# An antibody Fv against an RskA C-terminal domain-containing protein

The target is the anti-sigma K factor RskA C-terminal domain-containing protein of Sphingomonas sp.

Target sequence: MLVAALGTEKPVPAVFEPATGRLRLAGSPAVAAGRVAQLWVIGGDATPHALGLLGDGDNALVLTGVDAARLVAGATLAVSDEPPGGSPQSTPTGPVVATGALRAV

Starting Fv: VH: QVQLQQSGPGLVKPSQTLSLTCTVAGGSISSSRYYWSWIRQPAGKGLEWIGRIYYDRVTYYNPSLKSRVTISVDTSKNQFSLRLSSVTAEDTAVYYCARTFTFLSFSDDDNDVWGKGTTVTVSS VL: AIRMTQSPSSLSASVGDRVTITCQASQDVFLLLNWYQQKPGKAPKLLIYVASRLATGVPSRFSGSGFGTDFTFTISSLQPEDIATYYCQQDYMYTITFGQGTKLEIK

This is the structural model for those sequences.
């Protein structure tokens, strides 16, 4: 089990199960009206990799392959404020509004 | 190579609107990789971020200036502009335009590009 | 807004010296911290982004490190052309802020 708290004022808890690839968020970080929250994982090389778009309530993603392998202790989950449909690039284009480091429990 | 060419008046009277324009040469303002930013610096002082605009016209402003500032894009002229209303002597500064990127947008050839600056004096 | 505090405000050093400048954020900014160099009469130039990565064409004597609230900028061997004012800058959340600057002079 890996856990993170995304943001500081109203943290969003995240839980990742490596054995199943299931990533669950208890909520979503706030973004501006008409925008979408996009989730990223960032490792030691500071290269962000997209994991999916977040909805307003609780979120569940099933990660496979290389995406799941990037979720290790010490990696950071980040959320950016993006246009509808997400970033038009392979990296965030809007402001980063929440981060949290993954840790083993 | 992308270059930024600034234009606009160097002298503005108090209570008027400061209007500056920055023209993008050697590249497109309609890039999804960059922000188009304004920064100012009073003489002998530090840098103050004014705001930025994305090619889809989403804008972000310094909260201390937000009530007086507008940043806009004119894609037909490959330009972005700054308007700062109701100026006072405290708005006297060098004004820079810049092409900047988000910190997580990485590429081997990513560089900021800055204009040379426009000295703006607010005086009667 | 996130306040950035640099130390020292000014310093003098000799050519060849190791120079260290620190930057402290008033809240966690992750790795979203840049360093700029500004020579007199010129626009700022990006040196370091994402706390530790060198911008294209920046000499390897420049380096950065840090995470969260505490960041360090180092010149390993000071050169005459490094006379400038150095600024840290954060880009977390919706507002960008700069440190107050560190003026570096040669003895």
């Amino acid at each position: 089990m890996l856990v993170a708290a995304l943001g500081t004022e109203k943290p969003v808890p995240a839980v990742f199960e490596p054995a199943t690839g299931r990533l669950r968020l208890a909520g979503s970080p706030a973004v501006a009206a008409g925008r979408v929250a996009q989730l990223w994982v960032i490792g030691g090389d500071a290269t962000p990799h997209a994991l999916g778009l977040l909805g307003d309530g609780d979120n569940a993603l099933v990660l496979t392959g290389v995406d799941a392998a990037r979720l290790v202790a010490g990696a950071t989950l980040a959320v950016s404020d993006e246009p509808p449909g997400g970033s038009p690039q392979s990296t965030p284009t809007g402001p980063v509004v929440a981060t949290g480091a993954l840790r083993a429990v | 190579q992308v270059q930024l060419q600034q234009s606009g008046p160097g002298l503005v009277k108090p209570s008027q609107t400061l209007s500056l324009t920055c023209t993008v040469a050697g590249g497109s303002i309609s890039s999804s990789r960059y922000y188009w930013s304004w920064i100012r610096q009073p003489a002998g002082k530090g840098l103050e971020w004014i705001g930025r605009i994305y090619y889809d016209r989403v804008t972000y402003y310094n909260p201390s200036l937000k009530s007086r500032v507008t940043i806009s894009v004119d894609t037909s002229k490959n330009q972005f502009s700054l308007r700062l209303s109701s100026v006072t002597a405290e708005d006297t500064a060098v004004y820079y335009c810049a092409r900047t990127f988000t910190f997580l947008s990485f590429s081997d050839d990513d560089n900021d590009v800055w204009g040379k600056g426009t000295t703006v004096t607010v005086s009667s | 807004a996130i306040r950035m505090t640099q130390s020292p405000s000014s310093l003098s050093a000799s050519v060849g010296d190791r120079v260290t400048i620190t930057c402290q954020a008033s809240q966690d900014v992750f790795l979203l911290l840049n360093w700029y160099q500004q020579k007199p009469g010129k626009a700022p130039k990006l040196l370091i982004y994402v706390a530790s990565r060198l911008a294209t064409g920046v000499p390897s004597r420049f380096s950065g490190s840090g995470f969260g609230t505490d960041f360090t900028f180092t010149i390993s061997s000071l050169q005459p052309e490094d006379i400038a004012t150095y600024y840290c800058q954060q880009d977390y959340m919706y507002t960008i802020t700069f440190g107050q600057g560190t003026k570096l002079e040669i003895k």

Binder residues carry the prefix H: (heavy chain) or L: (light chain), and unprefixed residues belong to the target. Numbering runs sequentially along each chain and follows no antibody scheme.

The starting heavy chain sits against the target's proline-rich loop around Gln89, Thr93 and Pro95, while H:Asp56 forms a salt bridge with Arg35. The light chain covers a largely nonpolar surface that includes Ile42, Val96 and Val97, and hydrogen-bonds to Asp81 and the backbones of Asp45 and Val96.

All structures and outcomes here come from calculation, not experiment.

## 1. H:D56E and H:L104V

When H:D56E and H:L104V enter the starting design, predicted binding declines. Glutamate keeps the charge of H:Asp56 but loses its salt bridge to Arg35. H:Leu104 rests against Pro48 and Pro92, whereas the shorter valine only grazes Thr91. H:Ser32 also loses its hydrogen bond to Gln89. Any of these losses could contribute, and the starting design stays.

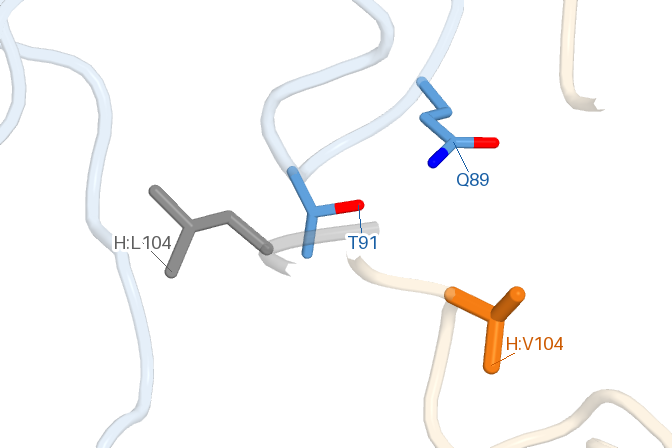
H:L104V near Gln89 and Thr91, with the old binder laid onto the new pose (old side chain gray, new orange, target residues blue). These views use one predicted model apiece and draw its polar contacts as dashes; a bond that most other predictions lack is treated as absent in the text.

## 2. H:T102D and L:Y92F

Calculations indicate that H:T102D with L:Y92F strongly disfavors complex formation. H:Thr102 originally lies against Thr93, and L:Tyr92 against Val96 and Val97, but the variant cannot be placed reliably. Burying a carboxylate beside Thr93 may be costly, although the missing tyrosine hydroxyl could also matter. Neither replacement is kept.

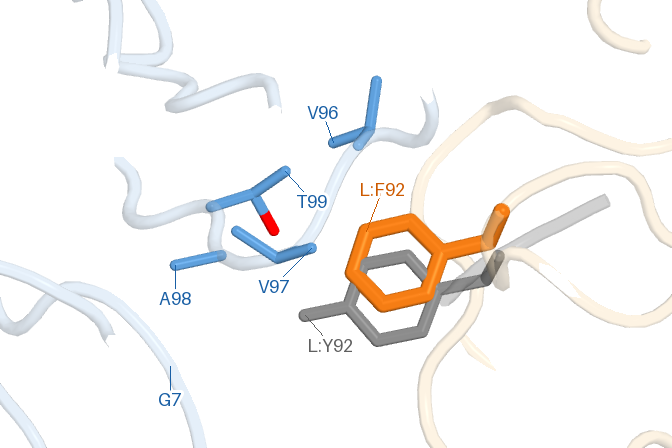
L:Y92F near Val96, Val97 and Thr99, overlaid on the earlier pose.

## 3. H:Y55N and L:Y94F

Predicted binding after H:Y55N and L:Y94F is far worse than that of the starting design, which is retained. H:Tyr55 only brushes Pro88, while L:Tyr94 lies against Pro95 and Val97 and hydrogen-bonds to Asp81. No dependable pose emerges, but phenylalanine lacks the hydroxyl for that bond, a plausible source of the loss.

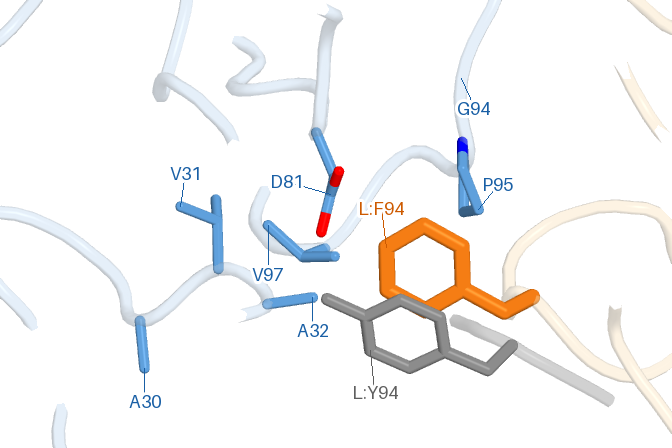
L:Y94F near Asp81, Pro95 and Val97, overlaid on the earlier pose.

## 4. L:R53Y and L:Y94F

With L:R53Y and L:Y94F, the modelled complex weakens greatly, and both are dropped. L:Phe94 preserves the ring contacts but loses the hydrogen bond to Asp81, which now bonds to H:Tyr60. L:Tyr53 merely skims Asp45 and Ala46, giving up arginine's bond to the Asp45 backbone. Ring packing apparently cannot make up for the altered polar contacts.

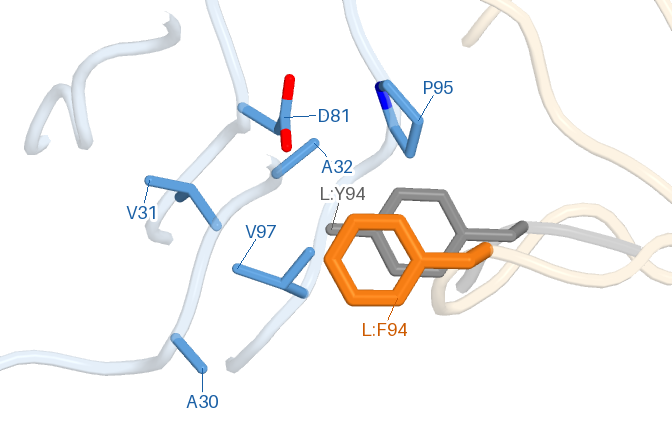
L:Y94F beside Asp81, Pro95 and Val97.

## 5. L:L32G and L:Y94R

Judged against the starting design, L:L32G with L:Y94R confers sharply diminished predicted binding and is discarded. The variant's placement is uncertain. Glycine removes the leucine side chain that covers Val96, and arginine, though it could in principle pair with Asp81, may be a poor substitute for a ring against Pro95 and Val97.

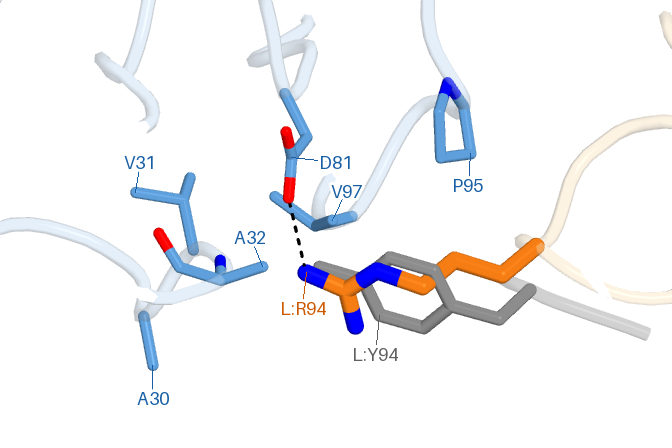
L:Y94R near Asp81, Pro95 and Val97.

## 6. H:Y60R and L:L31A

The computed outcome for H:Y60R with L:L31A is a large loss, so the starting design stands. H:Tyr60 leans on Pro95, and L:Leu31 lightly touches Ala46. The variant has no trustworthy pose, but trading an aromatic ring for a positive charge near Arg35 could be unfavorable.

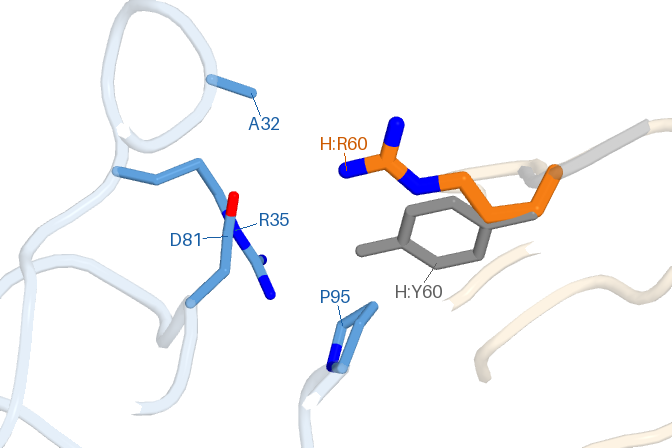
H:Y60R near Arg35, Asp81 and Pro95, overlaid on the earlier pose.

## 7. H:Y55I and L:V50L

When H:Y55I and L:V50L are introduced, predicted binding falls steeply, and neither is kept. H:Tyr55 and L:Val50 make only glancing contact with Pro88 and Ala46, respectively, and the variant has no reliable pose. These contacts do not explain so large a loss.

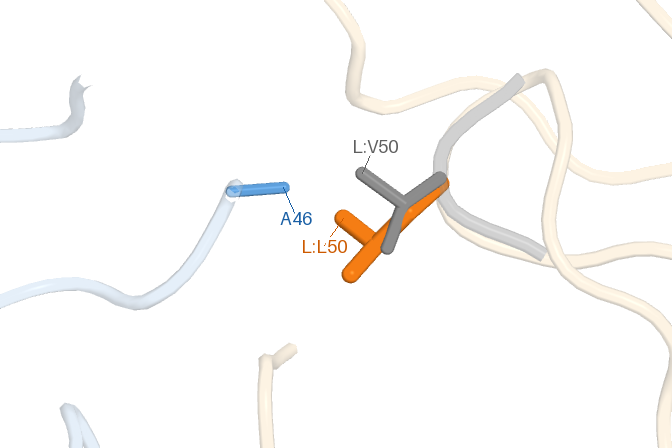
L:V50L near Ala46.

## 8. H:L104I and L:F30L

By calculation, H:L104I with L:F30L strongly disfavors the complex, leaving the starting design in place. L:Phe30 spans Ile42, Thr76 and Thr99, a strand surface that leucine may cover less well. Isoleucine branches closer to the backbone than H:Leu104 and may fit Pro48 and Pro92 differently. Without a credible pose, both explanations remain tentative.

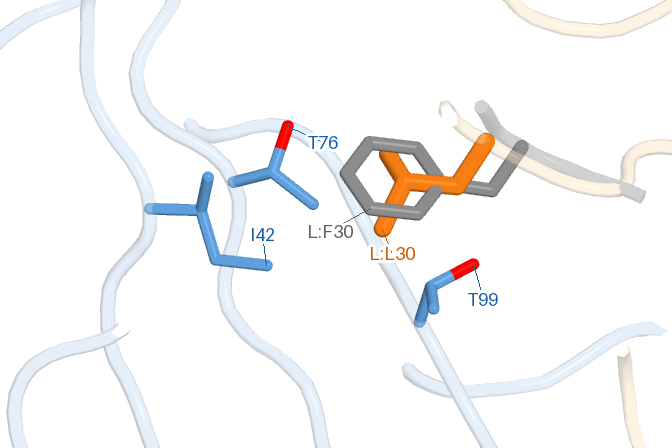
L:F30L near Ile42, Thr76 and Thr99.

## 9. H:F106E and L:M93G

Predicted binding after H:F106E and L:M93G is better than that of the starting design, making this the best design so far. H:Glu106 gives up phenylalanine's contacts with Ala46 and Pro48. L:Gly93 loses methionine's contact with Val97 but keeps the main-chain hydrogen bond to Val96, which needs no side chain.

Elsewhere, H:Arg33 bonds to Gln89, H:Phe103 meets Thr91, and L:Leu31 settles against Ala46. Removing bulk may let neighboring residues seat better, though neither replacement can be credited alone.

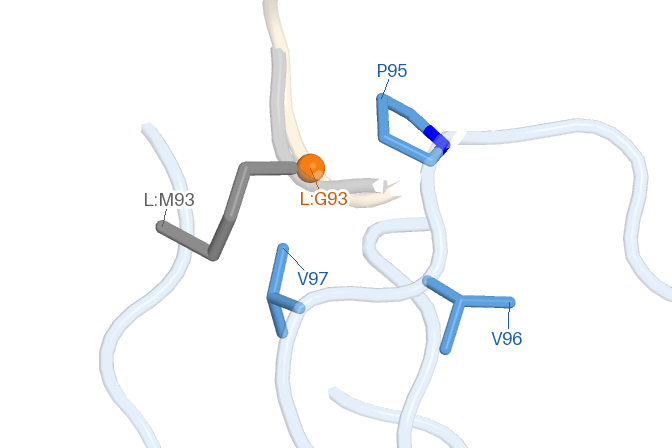
L:M93G beside Pro95, Val96 and Val97.

## 10. L:L31I and L:R53K

Owing to L:L31I and L:R53K, the modelled complex strengthens, and both are carried forward. Isoleucine maintains leucine's contact with Ala46. Lysine joins it there, relinquishing arginine's bond to the Asp45 backbone, and the alanine methyl group plausibly suits both aliphatic chains. In the heavy chain, H:Tyr54 gains a hydrogen bond to Thr93 and H:Ser32 reaches Pro88, while H:Arg33 loses its bond to Gln89.

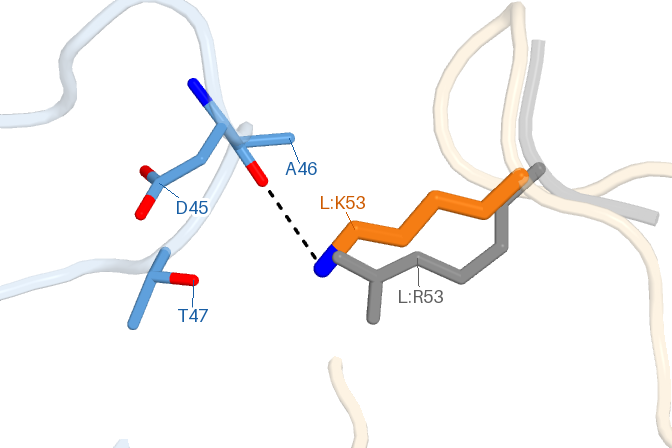
L:R53K beside Asp45, Ala46 and Thr47.

## 11. H:L104F and L:Y94H

Against the best design so far, H:L104F with L:Y94H confers diminished predicted binding and is set aside. H:Leu104 by now only grazes Thr91, as does phenylalanine. L:His94 still meets Pro95 and Val97 but neither touches nor bonds to Asp81, suggesting that it lacks tyrosine's reach.

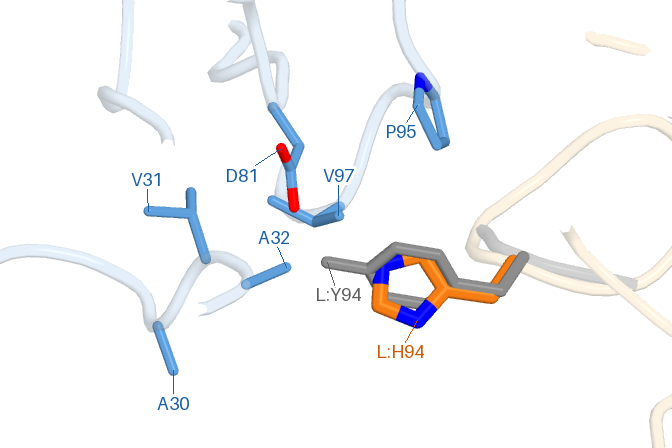
L:Y94H near Asp81, Pro95 and Val97.

## 12. H:Y60E and L:Y94H

The predicted outcome for H:Y60E with L:Y94H is a large loss relative to variant 10, which is retained. Both tyrosines that flank Pro95 are replaced, and the pose becomes uncertain. Since L:Y94H does less harm in variant 11, the glutamate may add its own penalty through lost ring contact or repulsion from Asp81.

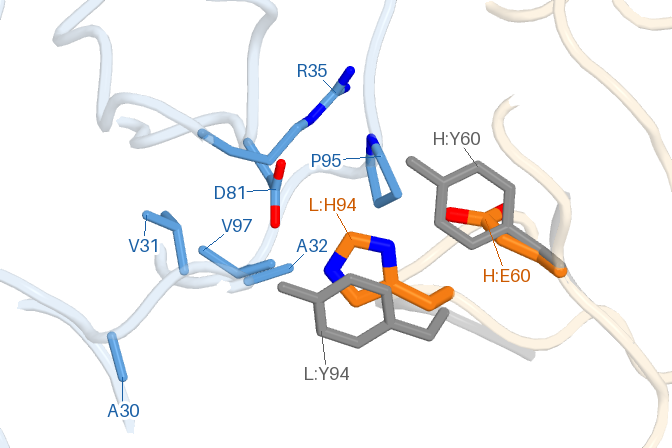
L:Y94H and H:Y60E near Arg35, Asp81 and Pro95, overlaid on the earlier pose.

## 13. L:V50L and L:K53T

When L:V50L and L:K53T enter the best design so far, expected binding drops sharply, and both are rejected. The light touch of L:Val50 on Ala46 and the firmer contact of L:Lys53 disappear, and L:Ile31 also leaves that residue. L:Tyr92 gains contact with Ala98, apparently too little to offset the release of the Ala46 loop.

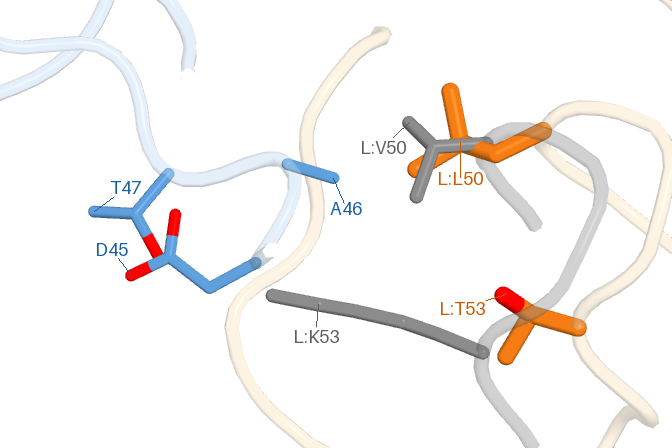
L:K53T and L:V50L near Asp45, Ala46 and Thr47.

## 14. H:F103I and L:Y92S

Calculations indicate that H:F103I with L:Y92S is roughly neutral, so variant 10 stays. H:Phe103 covers Ile42, Pro48, Thr91 and Pro92, whereas isoleucine meets Pro95. L:Tyr92, now lying on Val97 and Thr99 and bonded to the latter's backbone, gives way to a serine that scarcely reaches Val96.

The Arg35 salt bridge is among other contacts lost. Compensation may come from H:Leu104 returning to Pro48 and Pro92, and from H:Thr102 bonding to Gln89.

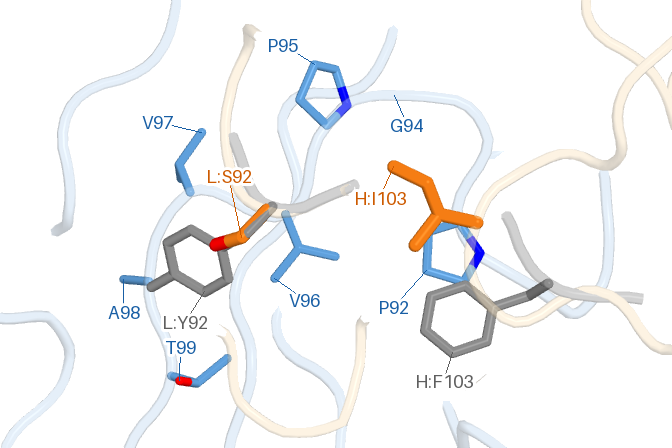
H:F103I and L:Y92S near Pro92, Pro95, Val96 and Thr99.

## 15. H:R33L and H:F103T

Predicted binding after H:R33L and H:F103T is on par with that of variant 10, and the pair is not adopted. Leucine rests against Gln89, which arginine only brushes, while threonine holds none of the contacts of H:Phe103. Neighbors again seem to compensate: H:Thr102 bonds to the Pro92 backbone, H:Leu104 meets Pro92, and L:Val50 closes on Ala46.

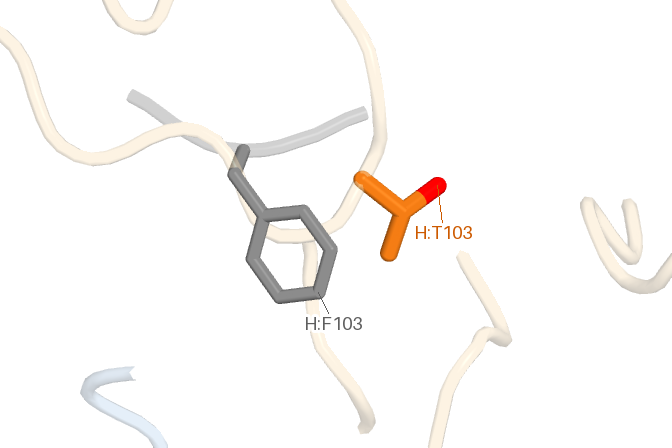
H:F103T with the old binder laid onto the new pose and no target residue near enough to draw.

## 16. H:Y54G and L:Y92R

With H:Y54G and L:Y92R, the modelled complex remains about as stable, and variant 10 is kept. Glycine forfeits the packing and hydrogen bond of H:Tyr54 at Thr93, but H:Tyr55 moves onto Pro88 and Thr93, perhaps standing in for it. L:Arg92 trades tyrosine's hold on Val97 and Thr99 for faint contacts in the same region.

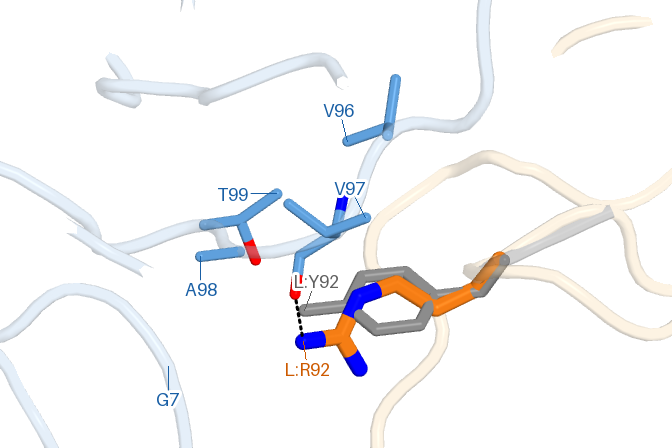
L:Y92R near Gly7, Val96, Val97, Ala98 and Thr99.

## 17. H:Y54S and H:L104P

Judged against variant 10, H:Y54S with H:L104P confers improved predicted binding, and both are kept. Serine abandons tyrosine's contacts with Thr93, and proline loses leucine's slight touch on Thr91. H:Tyr55 again takes up Pro88 and Thr93, and H:Thr102 bonds to Gln89.

Neither new residue steadily contacts the target, so the gain is probably indirect. Proline may stiffen its loop favorably, but its effect cannot be separated from that of serine.

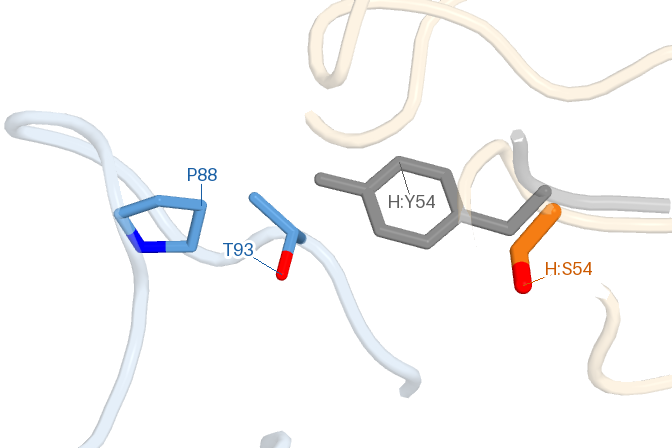
H:Y54S near Pro88 and Thr93.

## What the target asks of a binder

Variant 17 is the best design overall and is predicted to bind far better than the start. It carries H:Y54S, H:L104P, H:F106E, L:L31I, L:R53K and L:M93G.

Final Fv: VH: QVQLQQSGPGLVKPSQTLSLTCTVAGGSISSSRYYWSWIRQPAGKGLEWIGRISYDRVTYYNPSLKSRVTISVDTSKNQFSLRLSSVTAEDTAVYYCARTFTFPSESDDDNDVWGKGTTVTVSS VL: AIRMTQSPSSLSASVGDRVTITCQASQDVFILLNWYQQKPGKAPKLLIYVASKLATGVPSRFSGSGFGTDFTFTISSLQPEDIATYYCQQDYGYTITFGQGTKLEIK

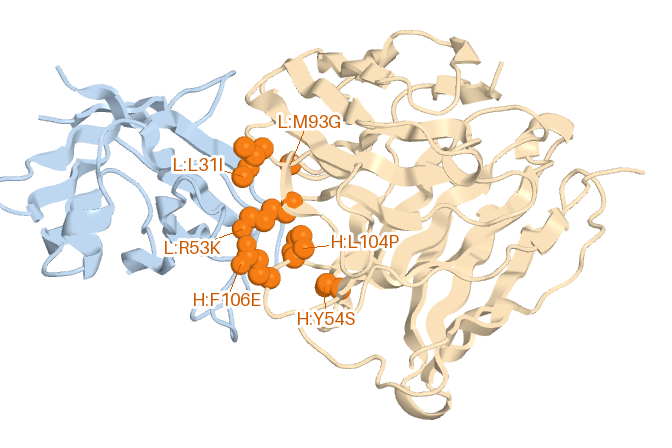
The final complex, with the target pale blue, the binder pale orange and the changed side chains as orange spheres.

Because replacements come in pairs, each positional preference is an inference. The predictions most consistently favor L:Tyr94, with its ring on Pro95 and Val97 and its hydroxyl at Asp81. They also favor aromatic rings at H:Tyr60 and L:Phe30, and aliphatic contacts from L:Leu32 to Val96 and from L:Ile31 and L:Val50 to Ala46. At L:Gly93, the backbone bond appears sufficient.

Along the proline-rich loop, the favored design uses H:Ser32, H:Tyr35 and H:Thr102 as uncharged hydrogen-bond partners, with the rings of H:Tyr55 and H:Phe103 against prolines. H:Asp56 pairs with Arg35, although variant 14 loses that bridge without net cost. H:Tyr54, H:Phe103 and L:Tyr92 can give way where neighbors appear to compensate.

The predictions argue against replacing L:Tyr94 or H:Tyr55, putting a charge in place of H:Tyr60 or H:Thr102, enlarging L:Val50 to leucine, and withdrawing from Ala46. They favor keeping these anchors while adjusting the side chains around them, even when a replacement surrenders contacts of its own.